Fitting a minibinder to a Spiroplasma sugar-phosphate isomerase

A surface of greasy side chains interspersed with loop backbone poses a double problem: a binder must cover the hydrocarbon without stranding polar groups away from water. This site, on an RpiB/LacA/LacB family sugar-phosphate isomerase from an unclassified Spiroplasma, was such a surface. All structures and outcomes here were computed, and no binding was measured.

Target sequence, possibly a single domain: MKIAIGALNVSKEYYEELVKFIEKELKLTVSSKFVDENIVKVNKKINSLLENKFVDLAVMIEPFGIASFMIGSKNKNVICAPACDELTAKMTKRHNNSNLLIIASAITGLEMAKQISKNFLTTPYDGGRHQVRVDMLKSLLEGE

Starting 63-residue minibinder: NEMARTMAEELIIALEAGSNLGNQIIQRGKSYFASDPKGLEIVEKLAKAKNPEEVRKILEEFQ

The two are predicted to dock like this:
């Protein structure tokens, strides 16, 4: 599984902590990493990697999460996870077809972003919607 | 500051697309700047902007 992660410069520290979590705790390899000041440029790079199937999944980190959602939604090969949704709605409504996770770093705390990223990245790509729901339920039960 | 600039740039993108998602940008900005009176002043000006040019003028005012 190949992963890309992009971020805006203003979210760089948040991005670095999340990349560290993904590589060290989840033991996943991030094959493509981009940090840029230009929100359109970084999203176009991420969308291109997904469209051309150079990566299987991507995470985009930026303060408000809206422009990245709009840019990704214009691309038919990019299926955005609704990162702008509240966590509870995301945990209960998430579809397993999504290949781009957008994290609003000004709104979502880093520890919550780690949990969201774990669920997104460790969901079986070909496992279907039932496996996603089982994994989300296990995560909630383990947080008891 | 960088967060206000980023907020304004996202709002420009929403306005150019004719999208009502600009309202969500404003709501998130209000939440982020809730304890920052100078930031809230910028957010309130951005909330009144009707087009990308008005947003750009507000950006120039705040350096």
């Amino acid at each position: 599984m190949k992963i890309a992660i992009g971020a805006l410069n203003v979210s760089k520290e948040y991005y670095e902590e999340l990349v560290k979590f993904i590589e060290k705790e989840l033991k996943l390899t991030v094959s493509s990493k981009f940090v840029d000041e230009n929100i359109v440029k970084v999203n176009k790079k991420i969308n291109s990697l997904l469209e051309n199937k150079f990566v299987d999944l991507a995470v985009m980190i930026e303060p408000f999460g809206i422009a990245s959602f709009m840019i990704g939604s214009k691309n038919k090969n990019v299926i955005c996870a609704p990162a702008c949704d509240e966590l509870t709605a995301k945990m209960t409504k998430r579809h397993n077809n999504s290949n781009l996770l957008i994290i609003a770093s000004a709104i979502t705390g880093l520890e919550m972003a780690k949990q969201i990223s774990k669920n997104f990245l460790t969901t079986p790509y070909d496992g279907g919607r039932h496996q996603v729901r089982v994994d989300m339920l296990k995560s909630l039960l383990e947080g008891e | 500051n960088e967060m206000a600039r980023t907020m304004a740039e996202e709002l420009i993108i929403a306005l150019e697309a004719g999208s009502n998602l600009g309202n969500q940008i404003i709501q998130r900005g209000k939440s982020y700047f809730a304890s920052d009176p100078k930031g809230l002043e910028i957010v309130e000006k951005l909330a009144k902007a009707k087009n990308p040019e008005e947003v750009r003028k507000i950006l120039e005012e705040f350096q």

The binder's first helix lay against target V10, I39, P63, F64 and A67, and its second against target F64, I66, F69, M70, A106 and I107. A script chose mutations in the binder, and each mutant was compared with the baseline, the best design up to that point.

The first mutant, E10->R/A17->E/Q24->Y/Y32->N, ranked far worse. It could not be placed reliably on the target, so its contacts were unknown. Binder E10 had hydrogen-bonded to the backbone of target I66 and A67, despite lying near the like-charged target E62. Arginine cannot accept hydrogen bonds as a carboxylate does, a plausible cause, although the other mutations may have contributed.

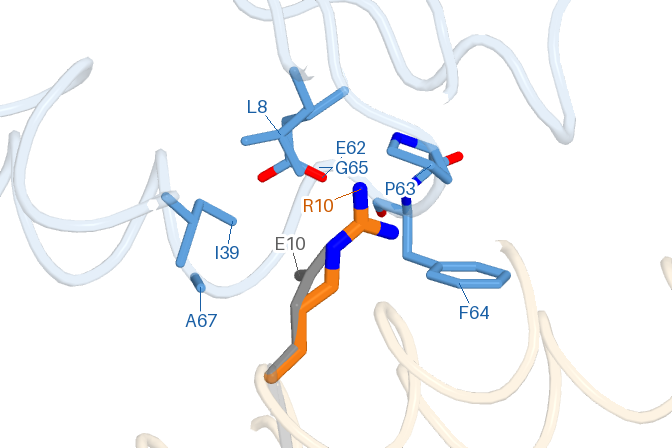
E10->R laid onto the earlier pose near target I39, E62, F64 and A67, with the old side chain gray, the new one orange and target residues blue. In every panel, a dashed line is a polar contact in that particular model; the text goes by what most predictions agree on, which may be fewer bonds.

With M3->I/T6->V, predicted affinity rose. Binder M3 had touched target P63 and A106, whereas isoleucine sat against V10, P63 and F64. At binder position 6, valine kept target P63 and exchanged F64 for L8. Valine resembles threonine with a methyl replacing the hydroxyl, so both new side chains probably suited this nonpolar patch. The pair entered the baseline.

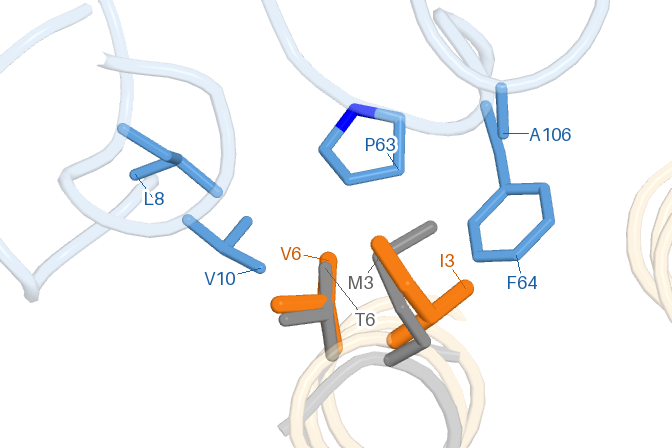
M3->I/T6->V beside target L8, V10, P63, F64 and A106.

E9->H/G29->K greatly reduced predicted binding. The histidine only grazed target I39 and the lysine reached target I107, but the whole binder shifted. Despite some new contacts, binder I3 left target P63, Q24 left target I66, and R28 lost its hydrogen bond to the target F64 backbone. Perhaps a long side chain could not fit where glycine had been.

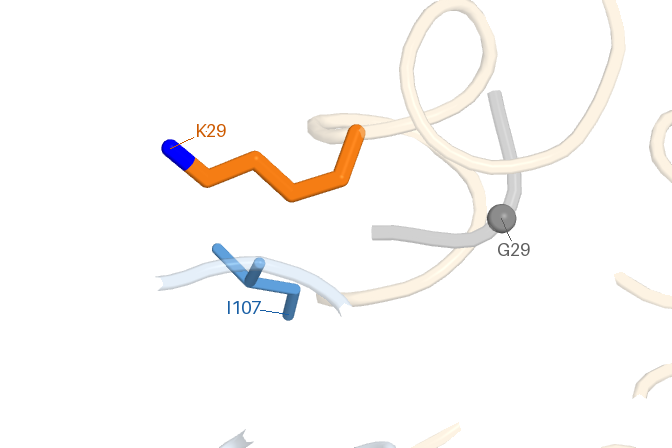
G29->K and target I107, with the old binder laid onto the new pose.

Predicted affinity was far lower for V6->L/E10->R/L21->N/I25->F, and no dependable pose emerged. Besides removing the hydrogen-bonding glutamate again, this mutant put a polar amide where binder L21 had covered target I66, F69 and M70, and enlarged two other nonpolar side chains. Any of these could have been costly.

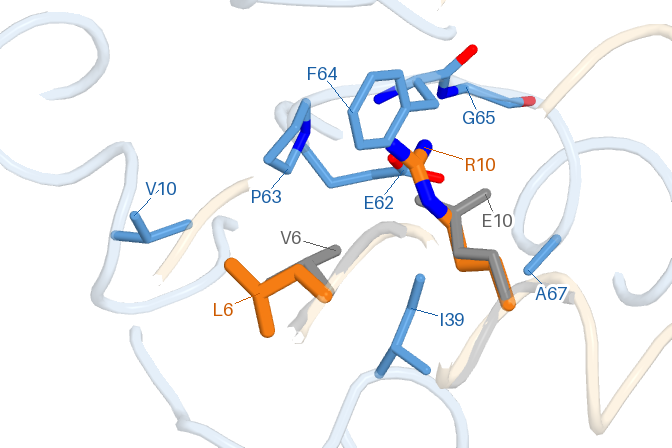
V6->L/E10->R laid onto the earlier pose near target V10, E62, P63 and A67.

The mutant E2->Y/R5->N/R28->K ranked worse. The tyrosine still touched target V10, though binder I3 no longer did, and position 5 remained outside the interface. Lysine kept the arginine's packing against target F64, I66 and I107 and formed a salt bridge with target D85, but lacked the hydrogen bond to the F64 backbone. The new charge pair apparently did not cover the losses.

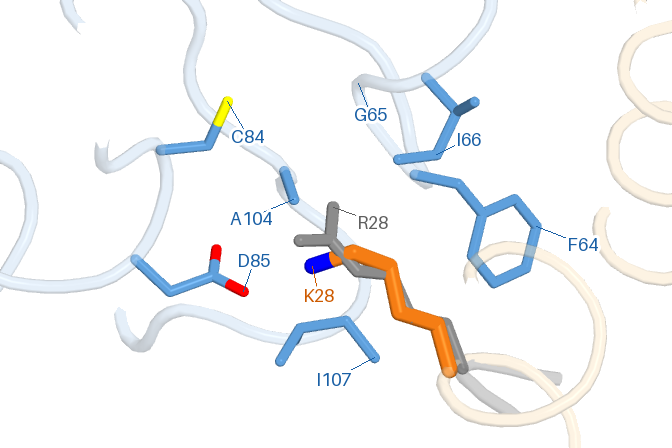
R28->K among target F64, I66, D85 and I107.

After E2->A/V6->T/E10->T, predicted affinity fell steeply. Binder positions 2 and 6 kept their partners. T10 touched target I66 and A67, but without the glutamate's backbone hydrogen bonds or its packing on I39 and F64, and binder S19 and Q24 also lost contacts. Escaping the repulsion from target E62 seemed a poor trade for those bonds.

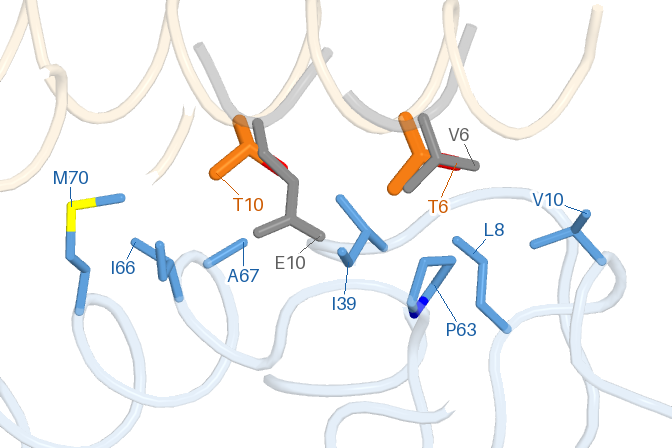
V6->T/E10->T near target L8, I39, P63, I66 and A67.

For I25->L/S31->Q/Y32->H, predicted binding was improved. Leucine retained target I66 and added F64, and glutamine reached target I107 where serine had made no lasting contact. Histidine stayed against target A106, as tyrosine had, and now hydrogen-bonded to its backbone. Each mutation added something, so none could take sole credit, and all three joined the baseline.

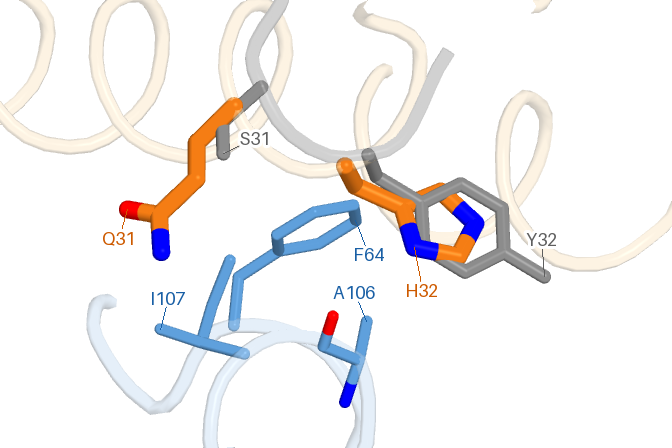
S31->Q/Y32->H beside target F64, A106 and I107.

A17->E/Q24->M/L25->Q gave a much lower predicted affinity. The glutamate formed a salt bridge with target K74, which alanine had only brushed, and methionine kept the contact with target I66. Binder Q25 still lay against target F64 and I66, but an amide is presumably a poor partner for hydrocarbon. Binder E10 also slipped off target F64, and S19 off target M70.

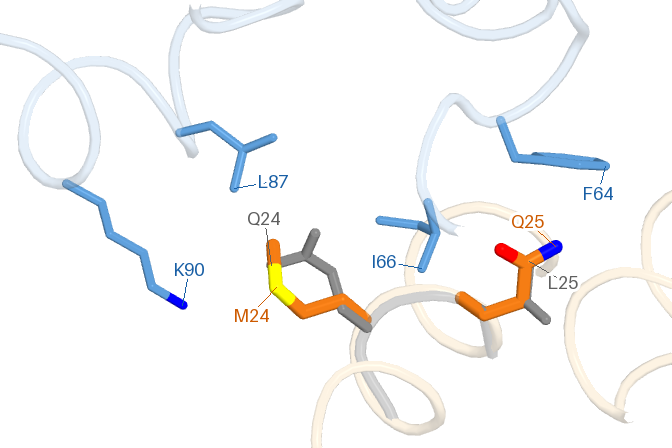
Q24->M/L25->Q near target F64, I66, L87 and K90.

Next, E2->R/I3->T/G29->D ranked far below the baseline. Its position on the target was uncertain. Threonine offered less nonpolar surface than binder I3 had presented to target V10, P63 and F64, and aspartate may have brought a charge too close to F64, which the glycine had skimmed.

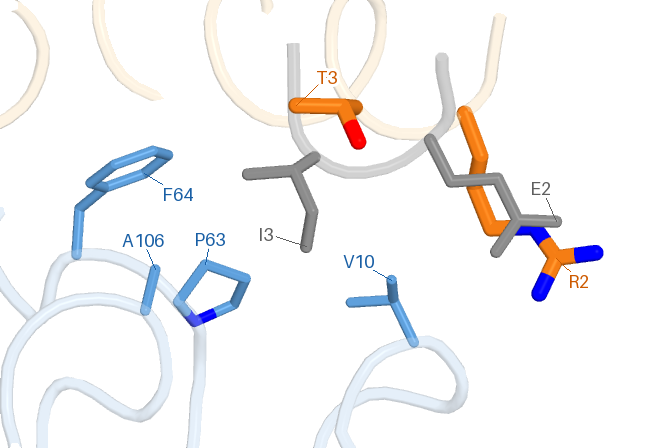
E2->R/I3->T laid onto the earlier pose near target V10, P63, F64 and A106.

With I3->M/R28->V/H32->W, predicted binding was sharply reduced. Methionine returned to target P63 and A106, giving up V10 and F64. Valine touched target F64, L87 and I107, and tryptophan touched A106, but the backbone hydrogen bonds made by binder R28 and H32 were gone, as was Q31's contact with target I107. Nonpolar packing appeared not to replace those polar links.

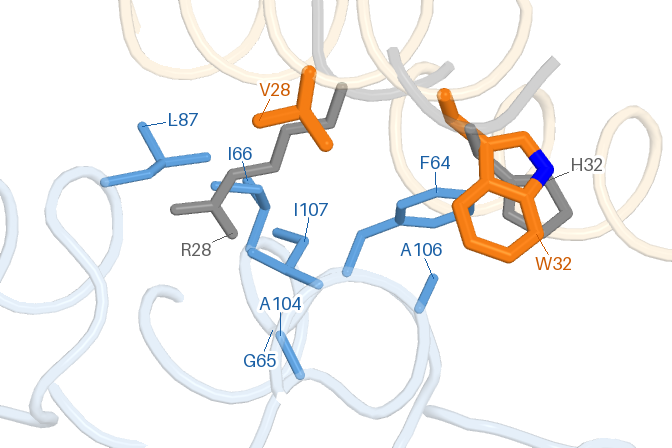
R28->V/H32->W among target F64, I66, L87, A106 and I107.

Predicted affinity dropped far for E2->M/V6->F/L25->D, with no trustworthy placement of the binder. Phenylalanine may have been too large for the space valine occupied beside target L8 and P63. Aspartate would have set a charge against target F64 and I66, where shedding its water should be expensive.

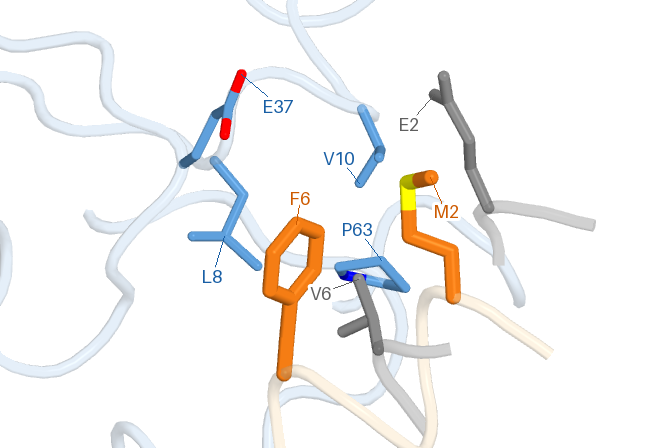
E2->M/V6->F near target L8, V10, E37 and P63.

L25->T/Q31->R ranked much worse. Arginine preserved the contact with target I107, but the shorter threonine lost target F64 and scarcely reached I66. Binder E10 moved off target I39 and F64 and against I66, and binder I13 left target A67. This suggested that position 25 helped seat both helices, although the arginine could not be excluded as a cause.

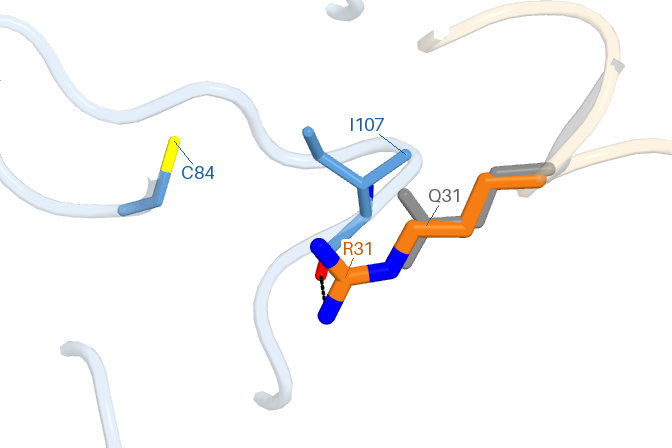
Q31->R beside target C84 and I107.

The pair I3->D/M7->Y lowered predicted affinity greatly. Tyrosine touched target F64 as methionine had, but aspartate made only glancing contact with target V10, P63 and F64. A short, charged side chain probably left this patch poorly covered, even though binder E2 and V6 gained contact with V10.

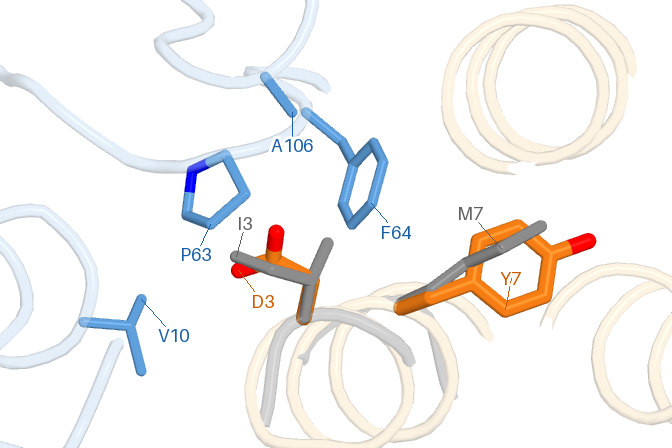
I3->D/M7->Y near target V10, P63, F64 and A106.

For A4->L/M7->L/I13->L/L40->M, predicted affinity was higher. Binder L7 kept target F64, and L13 rested on target V40 where isoleucine had touched A67. Binder positions 4 and 40 had no persistent target contact before or after. A better nonpolar fit was plausible, but the contacts did not clearly explain the gain. All four mutations were carried forward.

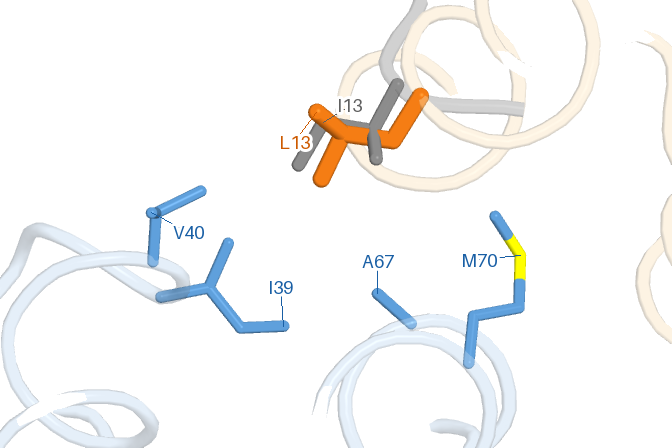
I13->L among target I39, V40, A67 and M70.

The mutant I3->M/E10->R/L25->F/R28->Y ranked far worse. No reliable complex was predicted. It replaced binder E10 and R28, which had both bonded to the target backbone, and altered the packing on either side of target F64, so no single cause could be separated out.

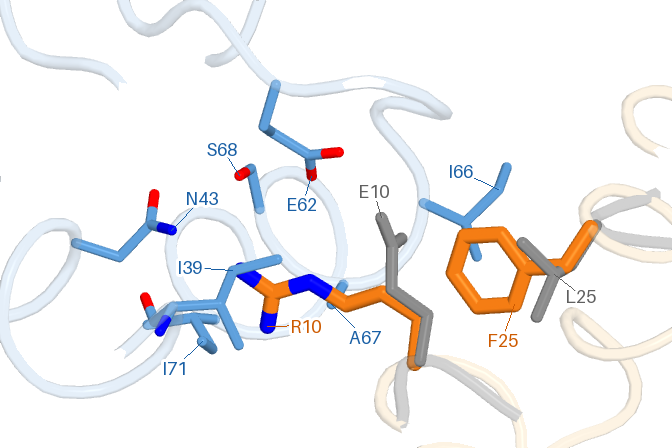
E10->R/L25->F laid onto the earlier pose near target I39, E62, I66 and A67.

With V6->Y/L21->I/R28->W, predicted affinity fell a long way, and the pose was unresolved. Tyrosine may have crowded target L8 and P63, tryptophan was unlikely to reproduce the arginine's bond to the target F64 backbone, and isoleucine changed the shape presented to target F69 and M70.

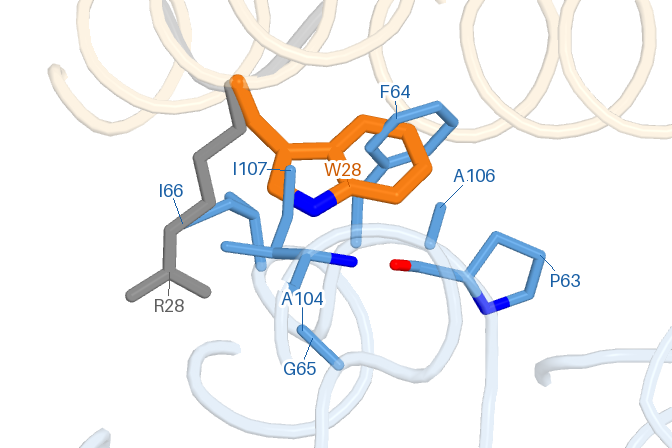
R28->W laid onto the earlier pose near target F64, I66, A106 and I107.

The best design combined M3->I/T6->V, I25->L/S31->Q/Y32->H and A4->L/M7->L/I13->L/L40->M. It ranked far better than the start, and its interface was predicted with confidence.

Final sequence: NEILRVLAEELILALEAGSNLGNQLIQRGKQHFASDPKGMEIVEKLAKAKNPEEVRKILEEFQ

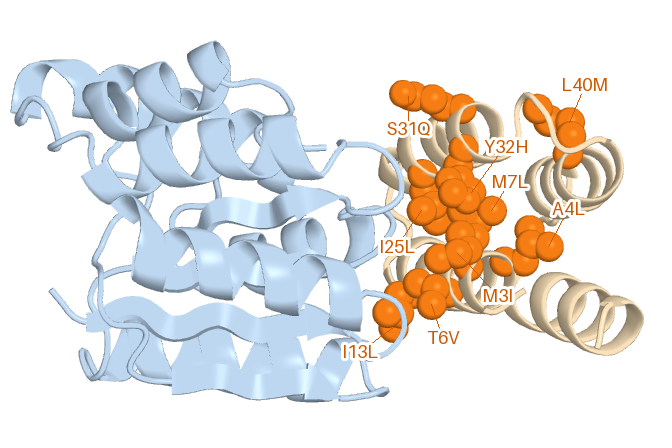
The final complex, with the target pale blue, the binder pale orange and side chains that differ from the start as orange spheres.

Because mutations always came in groups, the lessons for single positions remained inferences. The predictions favored aliphatic side chains of moderate size: binder I3 and V6 over target L8, V10 and P63, L7 and L25 against target F64, L13 on target V40, and L21 on target F69 and M70. They also favored polar groups that met the target's backbone, namely binder E10 at I66 and A67, R28 at F64 and H32 at A106, with binder Q31 resting on target I107.

The changes to avoid, by the same predictions, were polar or charged residues at binder positions 3 and 25, an aromatic ring at 25, anything larger than valine at 6, charged replacements for G29, and the loss of E10 or R28. Mutants that gained salt bridges to target K74 or D85 still ranked worse, so close nonpolar packing held by backbone hydrogen bonds appeared to matter most.